# Reshaping a minibinder against bacterial S23 ribosomal protein

Target, the bacterial S23 ribosomal protein: MFQRSTCKRFNAMATIERFEKLEVWKTARKLTNRVYKHTQQEPFAKDFGRRDQIQRASVSVMSNIAEGFESRTQSIFVDHLGRARGSAGEVRAQLYVASDQGYLSDAEFEATYDLADKASRQLFRLIQYLESKPNASRVREKPASGRKASSTKSTWTHRSDLLRPNVPTSNVPTFQR

Starting minibinder, 63 residues: MDFEDLVDKDEDGNFSAEDVMLFMYYFFGDDDQSPSDFDHPALRENKKITPEEFVEILEEILQ

This is the structural model for those sequences.
């Protein structure tokens, strides 16, 4: 049995199929690095509870993307991407708390918020794609409604025009400068 | 995860060039990109893409 040549071919495919290649994972990694940078600066570093919560939320975006990608089924992947998107929302919410306490400059808040928002949009696109392109073992269904209250469309199977300029919920702080 | 499971195949087990570009856009595209940023010469002219060609195209574009 020639496992070595088969292993070499699988290794090439595994190189391409790495969660590190996903743009959303790269965005989540940048987000996490910014969160750690800000939470290690005074006075944010002394607010242990807020520091812990936002750090955990940011790492959870990365870990859920990676865990979902490493899963063997598309349905598990979609489920983890939904959890990752929830964690990105938690980071955005915690950034308001940090900003209200004066822990972040306007520029720091905006840059970090934009990364979390970008991750959320990228996750939404990925979920939309996967729901419109089910693999052979999966029924084509919308697993969860969007987080938007105004999503009343019942025939959304090709969602390219849902690439809206804003997050689904709208109120983006970067517009409030 | 196996990329074949994430892109629709035709009856012969091949992919359309458009579906390959959309997959790459959705998985590897940034906000300021479009599907056309992933247009590879092998994908032009509405060619059918074998699974082996799909992997080769990914390797060229992502590496």

The target site is mostly helical. Its Leu22, Phe77, Leu126, Tyr129 and Leu130 form a hydrophobic patch, while Lys118, Arg121, Arg125 and Lys133 supply positive charge. Every structure and outcome here is a computed view of the interface, not a laboratory measurement.

Each design modifies the baseline, the best binder so far, and is compared with it. Replacements carry forward only when a design becomes the baseline.

## G29A/D31N

Binder Gly29 hydrogen-bonds through its backbone to target Arg125, and Asp31 forms a salt bridge with target Arg121. Does G29A/D31N leave affinity intact?

No, predicted affinity drops, and the binder has no reliable placement. Losing the salt bridge may contribute.

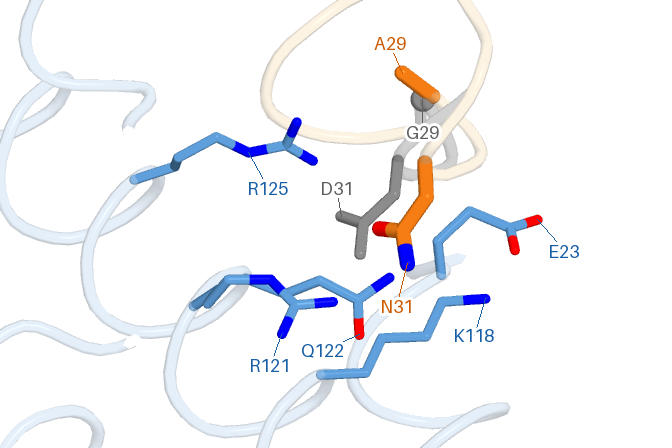
G29A/D31N overlaid on the baseline pose near target Lys118, Arg121 and Arg125, with old side chains gray, new ones orange and target residues blue. Here and below, any dashes link polar atoms that lie close in one sampled model; the text goes by what most predictions agree on, which may be fewer bonds.

## F23S/F27D

Binder Phe23 rests against target Tyr129, and Phe27 against the whole hydrophobic patch. What consequence does F23S/F27D have?

Predicted binding becomes weaker, and the pose is uncertain. Polar and charged groups probably suit this oily surface poorly.

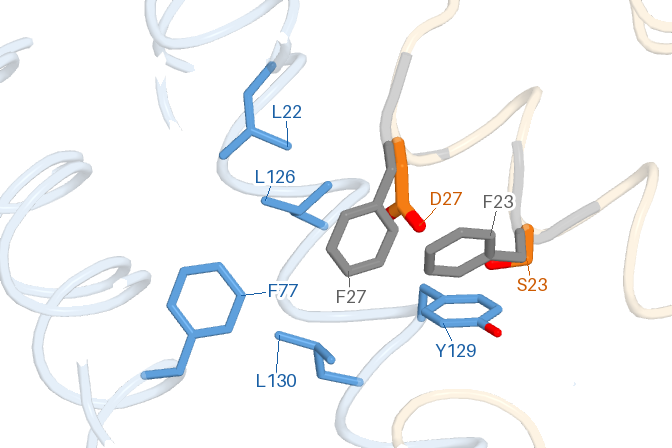
F23S/F27D overlaid on the baseline pose near target Leu22, Phe77 and Tyr129.

## Y25A/D31N

Binder Tyr25 hydrogen-bonds to target Arg125, while Asp31 meets target Lys118 and Arg121. What verdict does Y25A/D31N earn?

Unfavourable; computed binding goes down, with no dependable pose. D31N appears in both this and the first design, casting suspicion on the lost charge without isolating it.

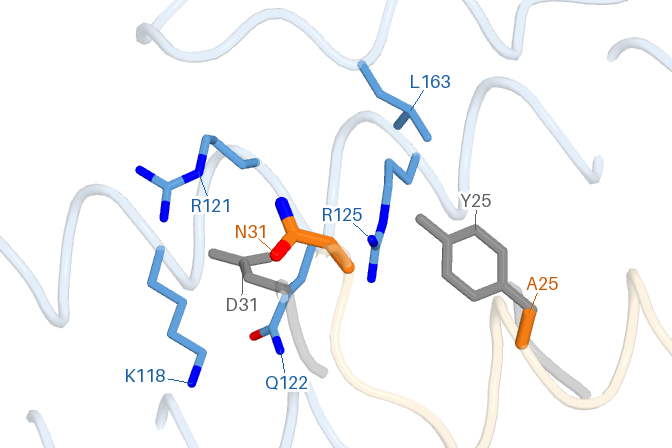
Y25A/D31N overlaid on the baseline pose near target Lys118, Arg121 and Arg125.

## G29K/E59A

The binder's loop residue Gly29 bonds to target Arg125, and Glu59, in helix 3, leans on target Ile16. How would G29K/E59A change the interaction?

It likely wouldn't, according to the prediction. Lys29 grazes target Glu23 and Arg125, and Ala59 makes no lasting contact. The pose shifts, giving binder Met1 a backbone hydrogen bond with target Phe69 that may compensate.

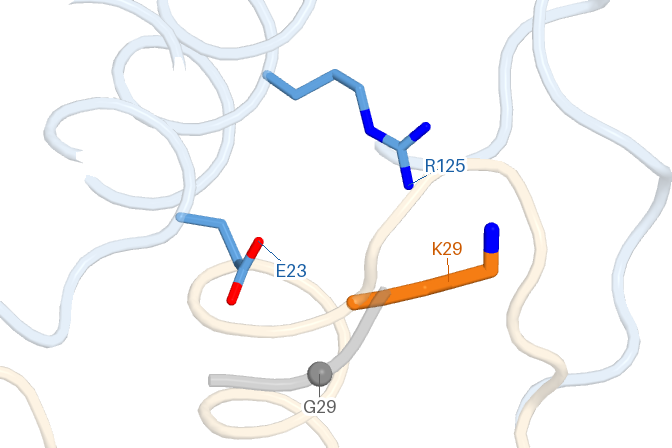
G29K beside target Glu23 and Arg125.

## D5L/Y26K

Binder Asp5 skims target Gln74 and Lys133, while Tyr26 lies against target Arg125 and Tyr129. Does D5L/Y26K bind better or worse than the baseline?

Worse, as modelled, and the pose is unresolved. Target Arg125 may repel the new lysine.

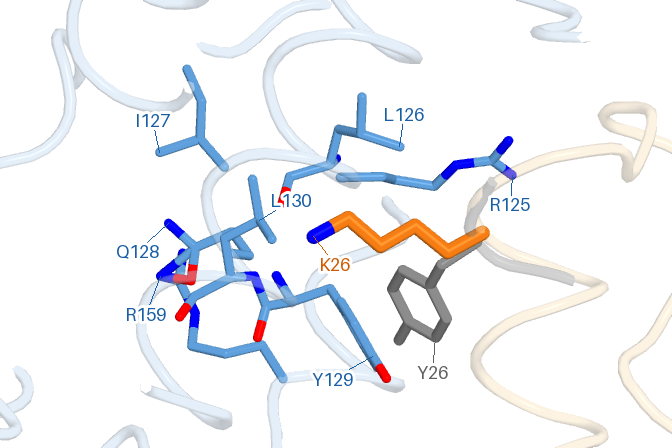
Y26K overlaid on the baseline pose near target Arg125, Leu126 and Tyr129.

## L6K/Y26K

Binder Leu6 contacts target Gln74 and Tyr129, and Tyr26 contacts target Arg125 and Tyr129. Is L6K/Y26K a stronger binder, a weaker one or no different?

A weaker binder is predicted, again without a trustworthy pose. Adding positive charge near a basic surface is a plausible cause.

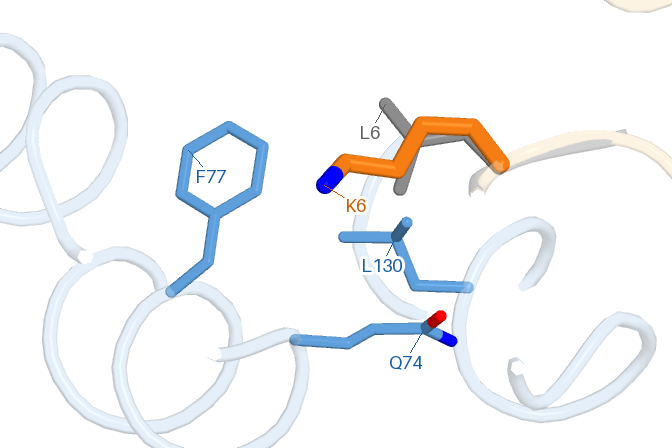
L6K overlaid on the baseline pose near target Gln74, Phe77 and Leu130.

## Y26A/F27A

In binder helix 1, Tyr26 presses on target Arg125 and Tyr129, and Phe27 covers the hydrophobic patch. Does Y26A/F27A leave affinity unchanged?

No, predicted affinity actually increases greatly, and this design becomes the baseline. Ala26 nestles against target Leu126 and Tyr129, its backbone bonding to Arg125. Ala27 makes a backbone-to-backbone hydrogen bond with target Glu23. Elsewhere, binder Met1 bonds to target Phe69, and binder Phe3 gains target Lys21 and Leu22.

Small side chains probably let the helix approach closely enough for its backbone to engage. The rings may have held it away despite their extensive contacts, though neither replacement can be credited alone.

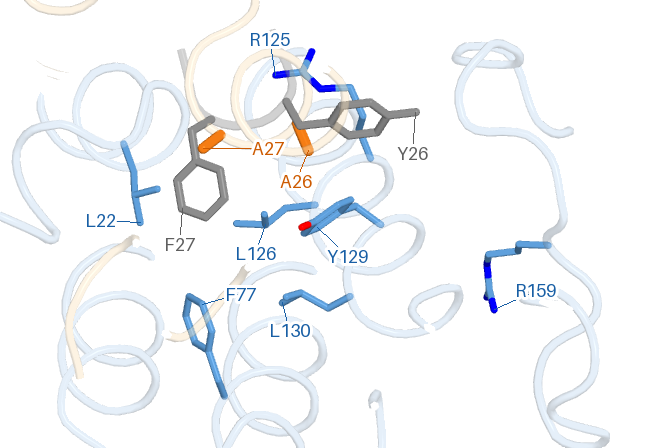
Y26A/F27A beside target Leu22, Arg125, Leu126 and Tyr129.

## D2R/Y25A

Binder Asp2 now forms a salt bridge with target Arg18, and Tyr25 lies along target Arg125. What consequence does D2R/Y25A have?

Essentially none; predicted binding is about the same. Arg2 only brushes target Glu17 and Phe69, and Ala25 hardly reaches target Arg125, suggesting that neither old side chain is essential here.

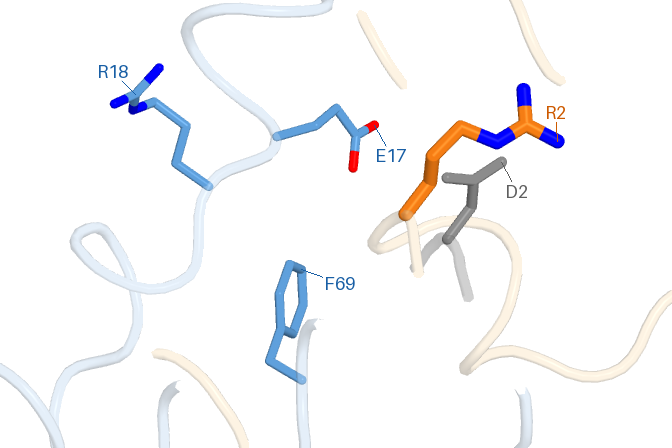
D2R beside target Glu17, Arg18 and Phe69.

## L22Y/G29Y

Binder Leu22 touches target Tyr129, and the Gly29 backbone bonds to target Arg125. What is the verdict on L22Y/G29Y?

Unfavourable; modelled binding goes down. Both tyrosines keep those contacts, but binder Asp8 loses a hydrogen bond to target Asn135, and Asp31 its packing against target Lys118. The added bulk may disturb the binder's loops.

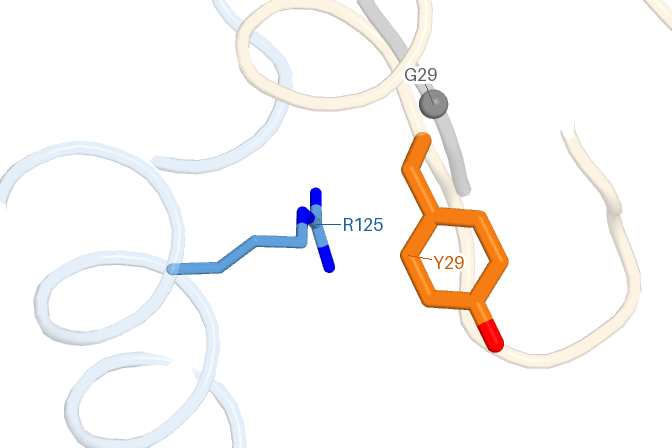
G29Y beside target Arg125.

## F3Y/L62E

Binder Phe3 sits among target Arg18, Lys21, Leu22 and Phe69, and Leu62 meets target Lys21. How would F3Y/L62E change the interaction?

It is expected to weaken it. Tyr3 hydrogen-bonds to the target's Arg18 backbone but leaves Lys21, which binder Glu62 still touches. Binder Asp8 again loses a bond to target Asn135. Burying more polar groups may cost more than the new bond repays.

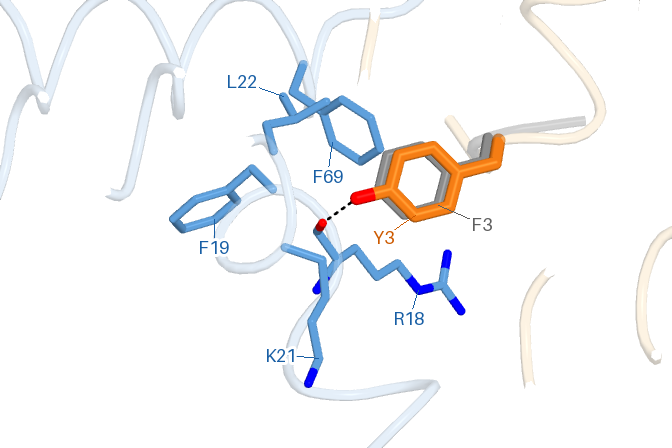
F3Y beside target Arg18, Lys21, Leu22 and Phe69.

## D2W/D31Q

Binder Asp2 and Asp31 pair with target Arg18 and Arg121, respectively. Where does D2W/D31Q belong: stronger, weaker or unchanged?

Weaker, by prediction. Trp2 spreads over target Phe69, Arg72, Thr73 and Phe77, the pose shifts, and binder Met1 loses target Phe69 and Phe77. Gln31 retains only a hydrogen bond to target Arg121. Displacing Met1, removing the charges, or both could be responsible.

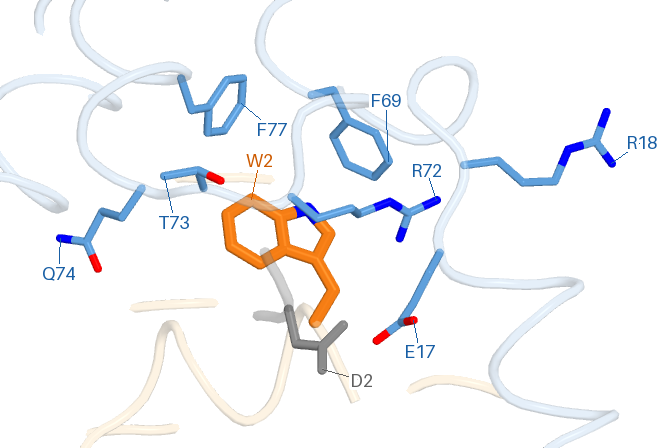
D2W beside target Phe69, Arg72, Thr73 and Phe77.

## L22R/F28T

Binder Leu22 rests on target Tyr129, and Phe28 on the target's Lys21 and Leu22. Does L22R/F28T leave affinity intact?

No, predicted affinity drops sharply. Arg22 hydrogen-bonds to target Ser132 instead, Thr28 scarcely reaches target Lys21 and Glu23, and binder Met1 loses packing against target Phe69. Stripping hydrophobic contact from both sides of the alanine pair is the likely cost.

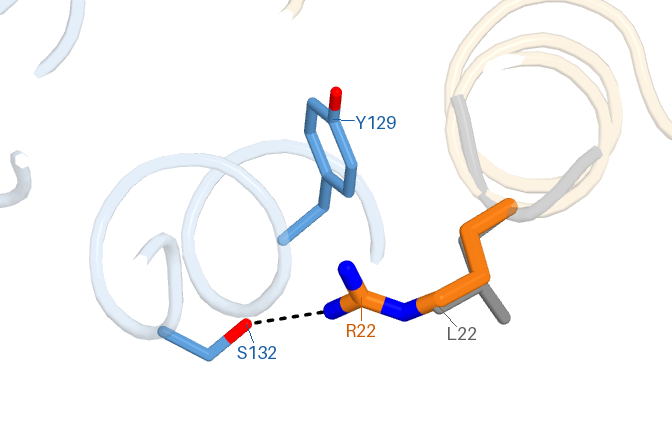
L22R beside target Tyr129 and Ser132.

## D2R/D8P

Binder Asp2 pairs with target Arg18, while Asp8 pairs with target Lys133 and hydrogen-bonds to Asn135. What does D2R/D8P do to binding?

Little; computed binding holds level. Arg2 touches target Met13, and Pro8 rests on target Lys133 without the polar bonds. Binder Leu22 loses target Tyr129, but a new salt bridge from binder Glu4 to target Arg9 may offset these losses.

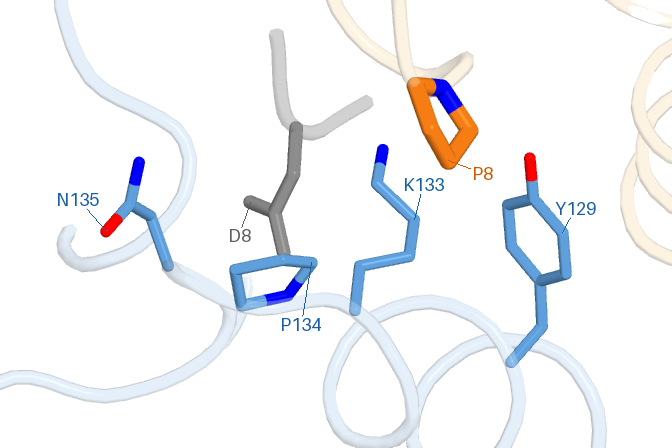
D8P beside target Lys133, Pro134 and Asn135.

## D2R/K47P

Binder Asp2 pairs with target Arg18, whereas Lys47, in a binder loop, has no persistent target contact. What verdict does D2R/K47P earn?

Favourable; predicted binding goes up, and this design becomes the baseline. Arg2 lies against target Glu17, and Pro47 stays off the interface, so the contacts do not explain the gain. Proline might stiffen its loop, since D2R is neutral in its other pairings, but K47P is not tested alone.

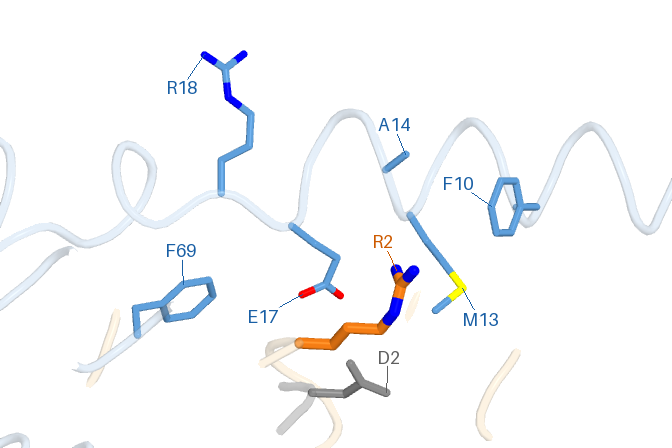
D2R beside target Met13, Glu17 and Arg18.

## D19S/E56Q

Binder Asp19 just reaches target Tyr129, and Glu56 makes no regular contact. How would D19S/E56Q change the interaction?

It would weaken it, as modelled. Contacts at both positions stay similar, yet binder Leu22 loses target Tyr129 and Ala26 loses target Leu126. An indirect effect on the seating of helix 1 is possible.

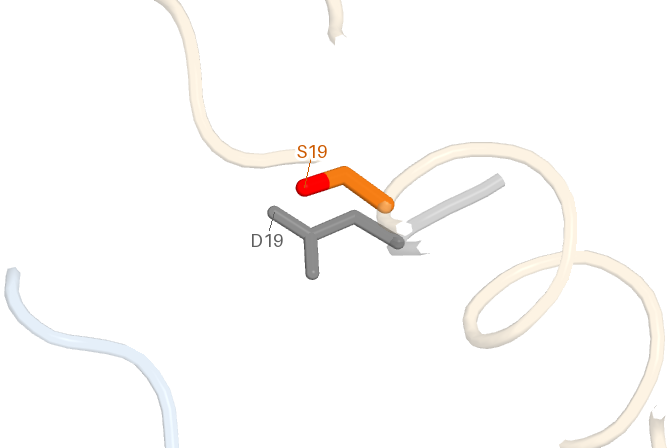
D19S, with no target residue close enough to draw.

## D19S/D31E

Binder Asp19 grazes target Tyr129, and Asp31 engages target Lys118 and Arg121. Does D19S/D31E bind better or worse than the baseline?

Worse, by prediction. Ser19 remains peripheral, and Glu31 keeps the salt bridge but leaves target Lys118. The same helix 1 contacts vanish, as does binder Asp8's salt bridge to target Lys133. The repeated pattern points tentatively to D19S.

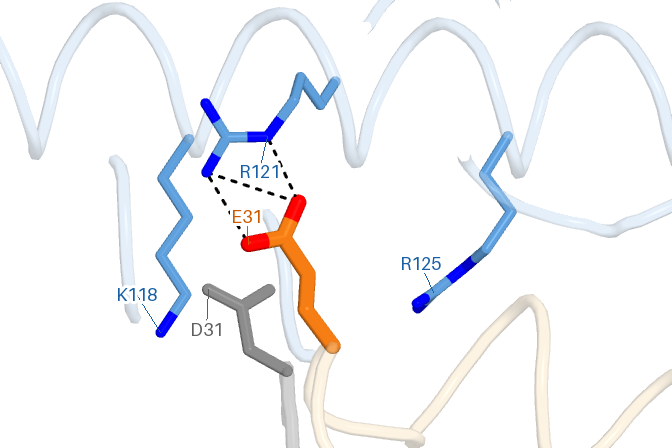
D31E beside target Lys118, Arg121 and Arg125.

## E18D/D31E

Binder Glu18 brushes target Ala149 and Ser150, and Asp31 engages target Lys118 and Arg121. Is E18D/D31E stronger, weaker or unchanged?

About unchanged in predicted binding, so the baseline stands. Asp18 has no lasting contact, while Glu31 keeps both partners. Position 31 appears to depend more on charge than on length.

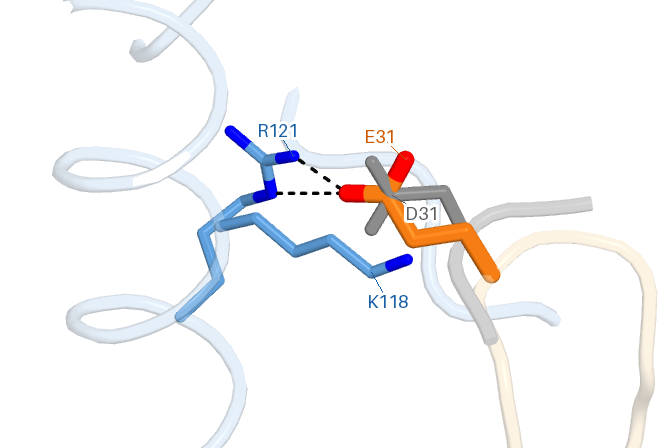
D31E beside target Lys118 and Arg121.

## What does this target want from a binder?

The best design carries D2R/Y26A/F27A/K47P and is predicted to bind far better than the start.

Its sequence: MRFEDLVDKDEDGNFSAEDVMLFMYAAFGDDDQSPSDFDHPALRENPKITPEEFVEILEEILQ

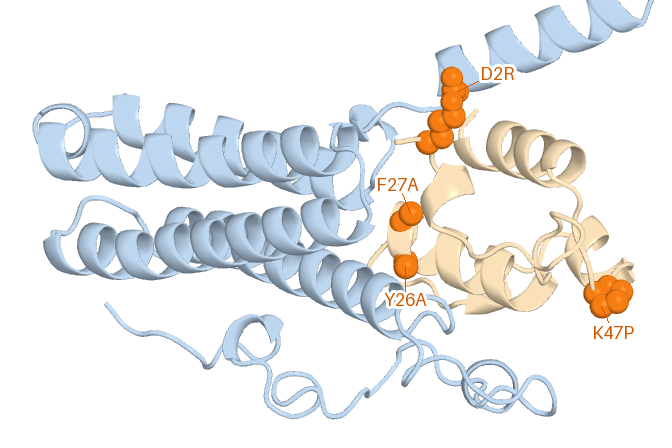
The final complex, with the target pale blue, the binder pale orange and the D2R/Y26A/F27A/K47P side chains as orange spheres.

Above all, the predictions favor small side chains at binder positions 26 and 27, against target Leu126, Tyr129 and the Glu23 backbone. Around them they favor hydrophobic groups: binder Leu22 and Phe23 on target Tyr129, Phe3 and Phe28 on target Lys21 and Leu22, and Met1 and Leu6 on target Phe77.

They also favor an acid at position 31, facing target Lys118 and Arg121, and keeping binder Asp19. Arg2 and Pro47 help as a pair, for unclear reasons.

Because replacements come in pairs, individual warnings remain inferences. The predictions argue against lysine at binder positions 6 and 26, aspartate at 27, a neutral amide at 31, and polar or charged substitutes for the hydrophobic residues surrounding the alanines.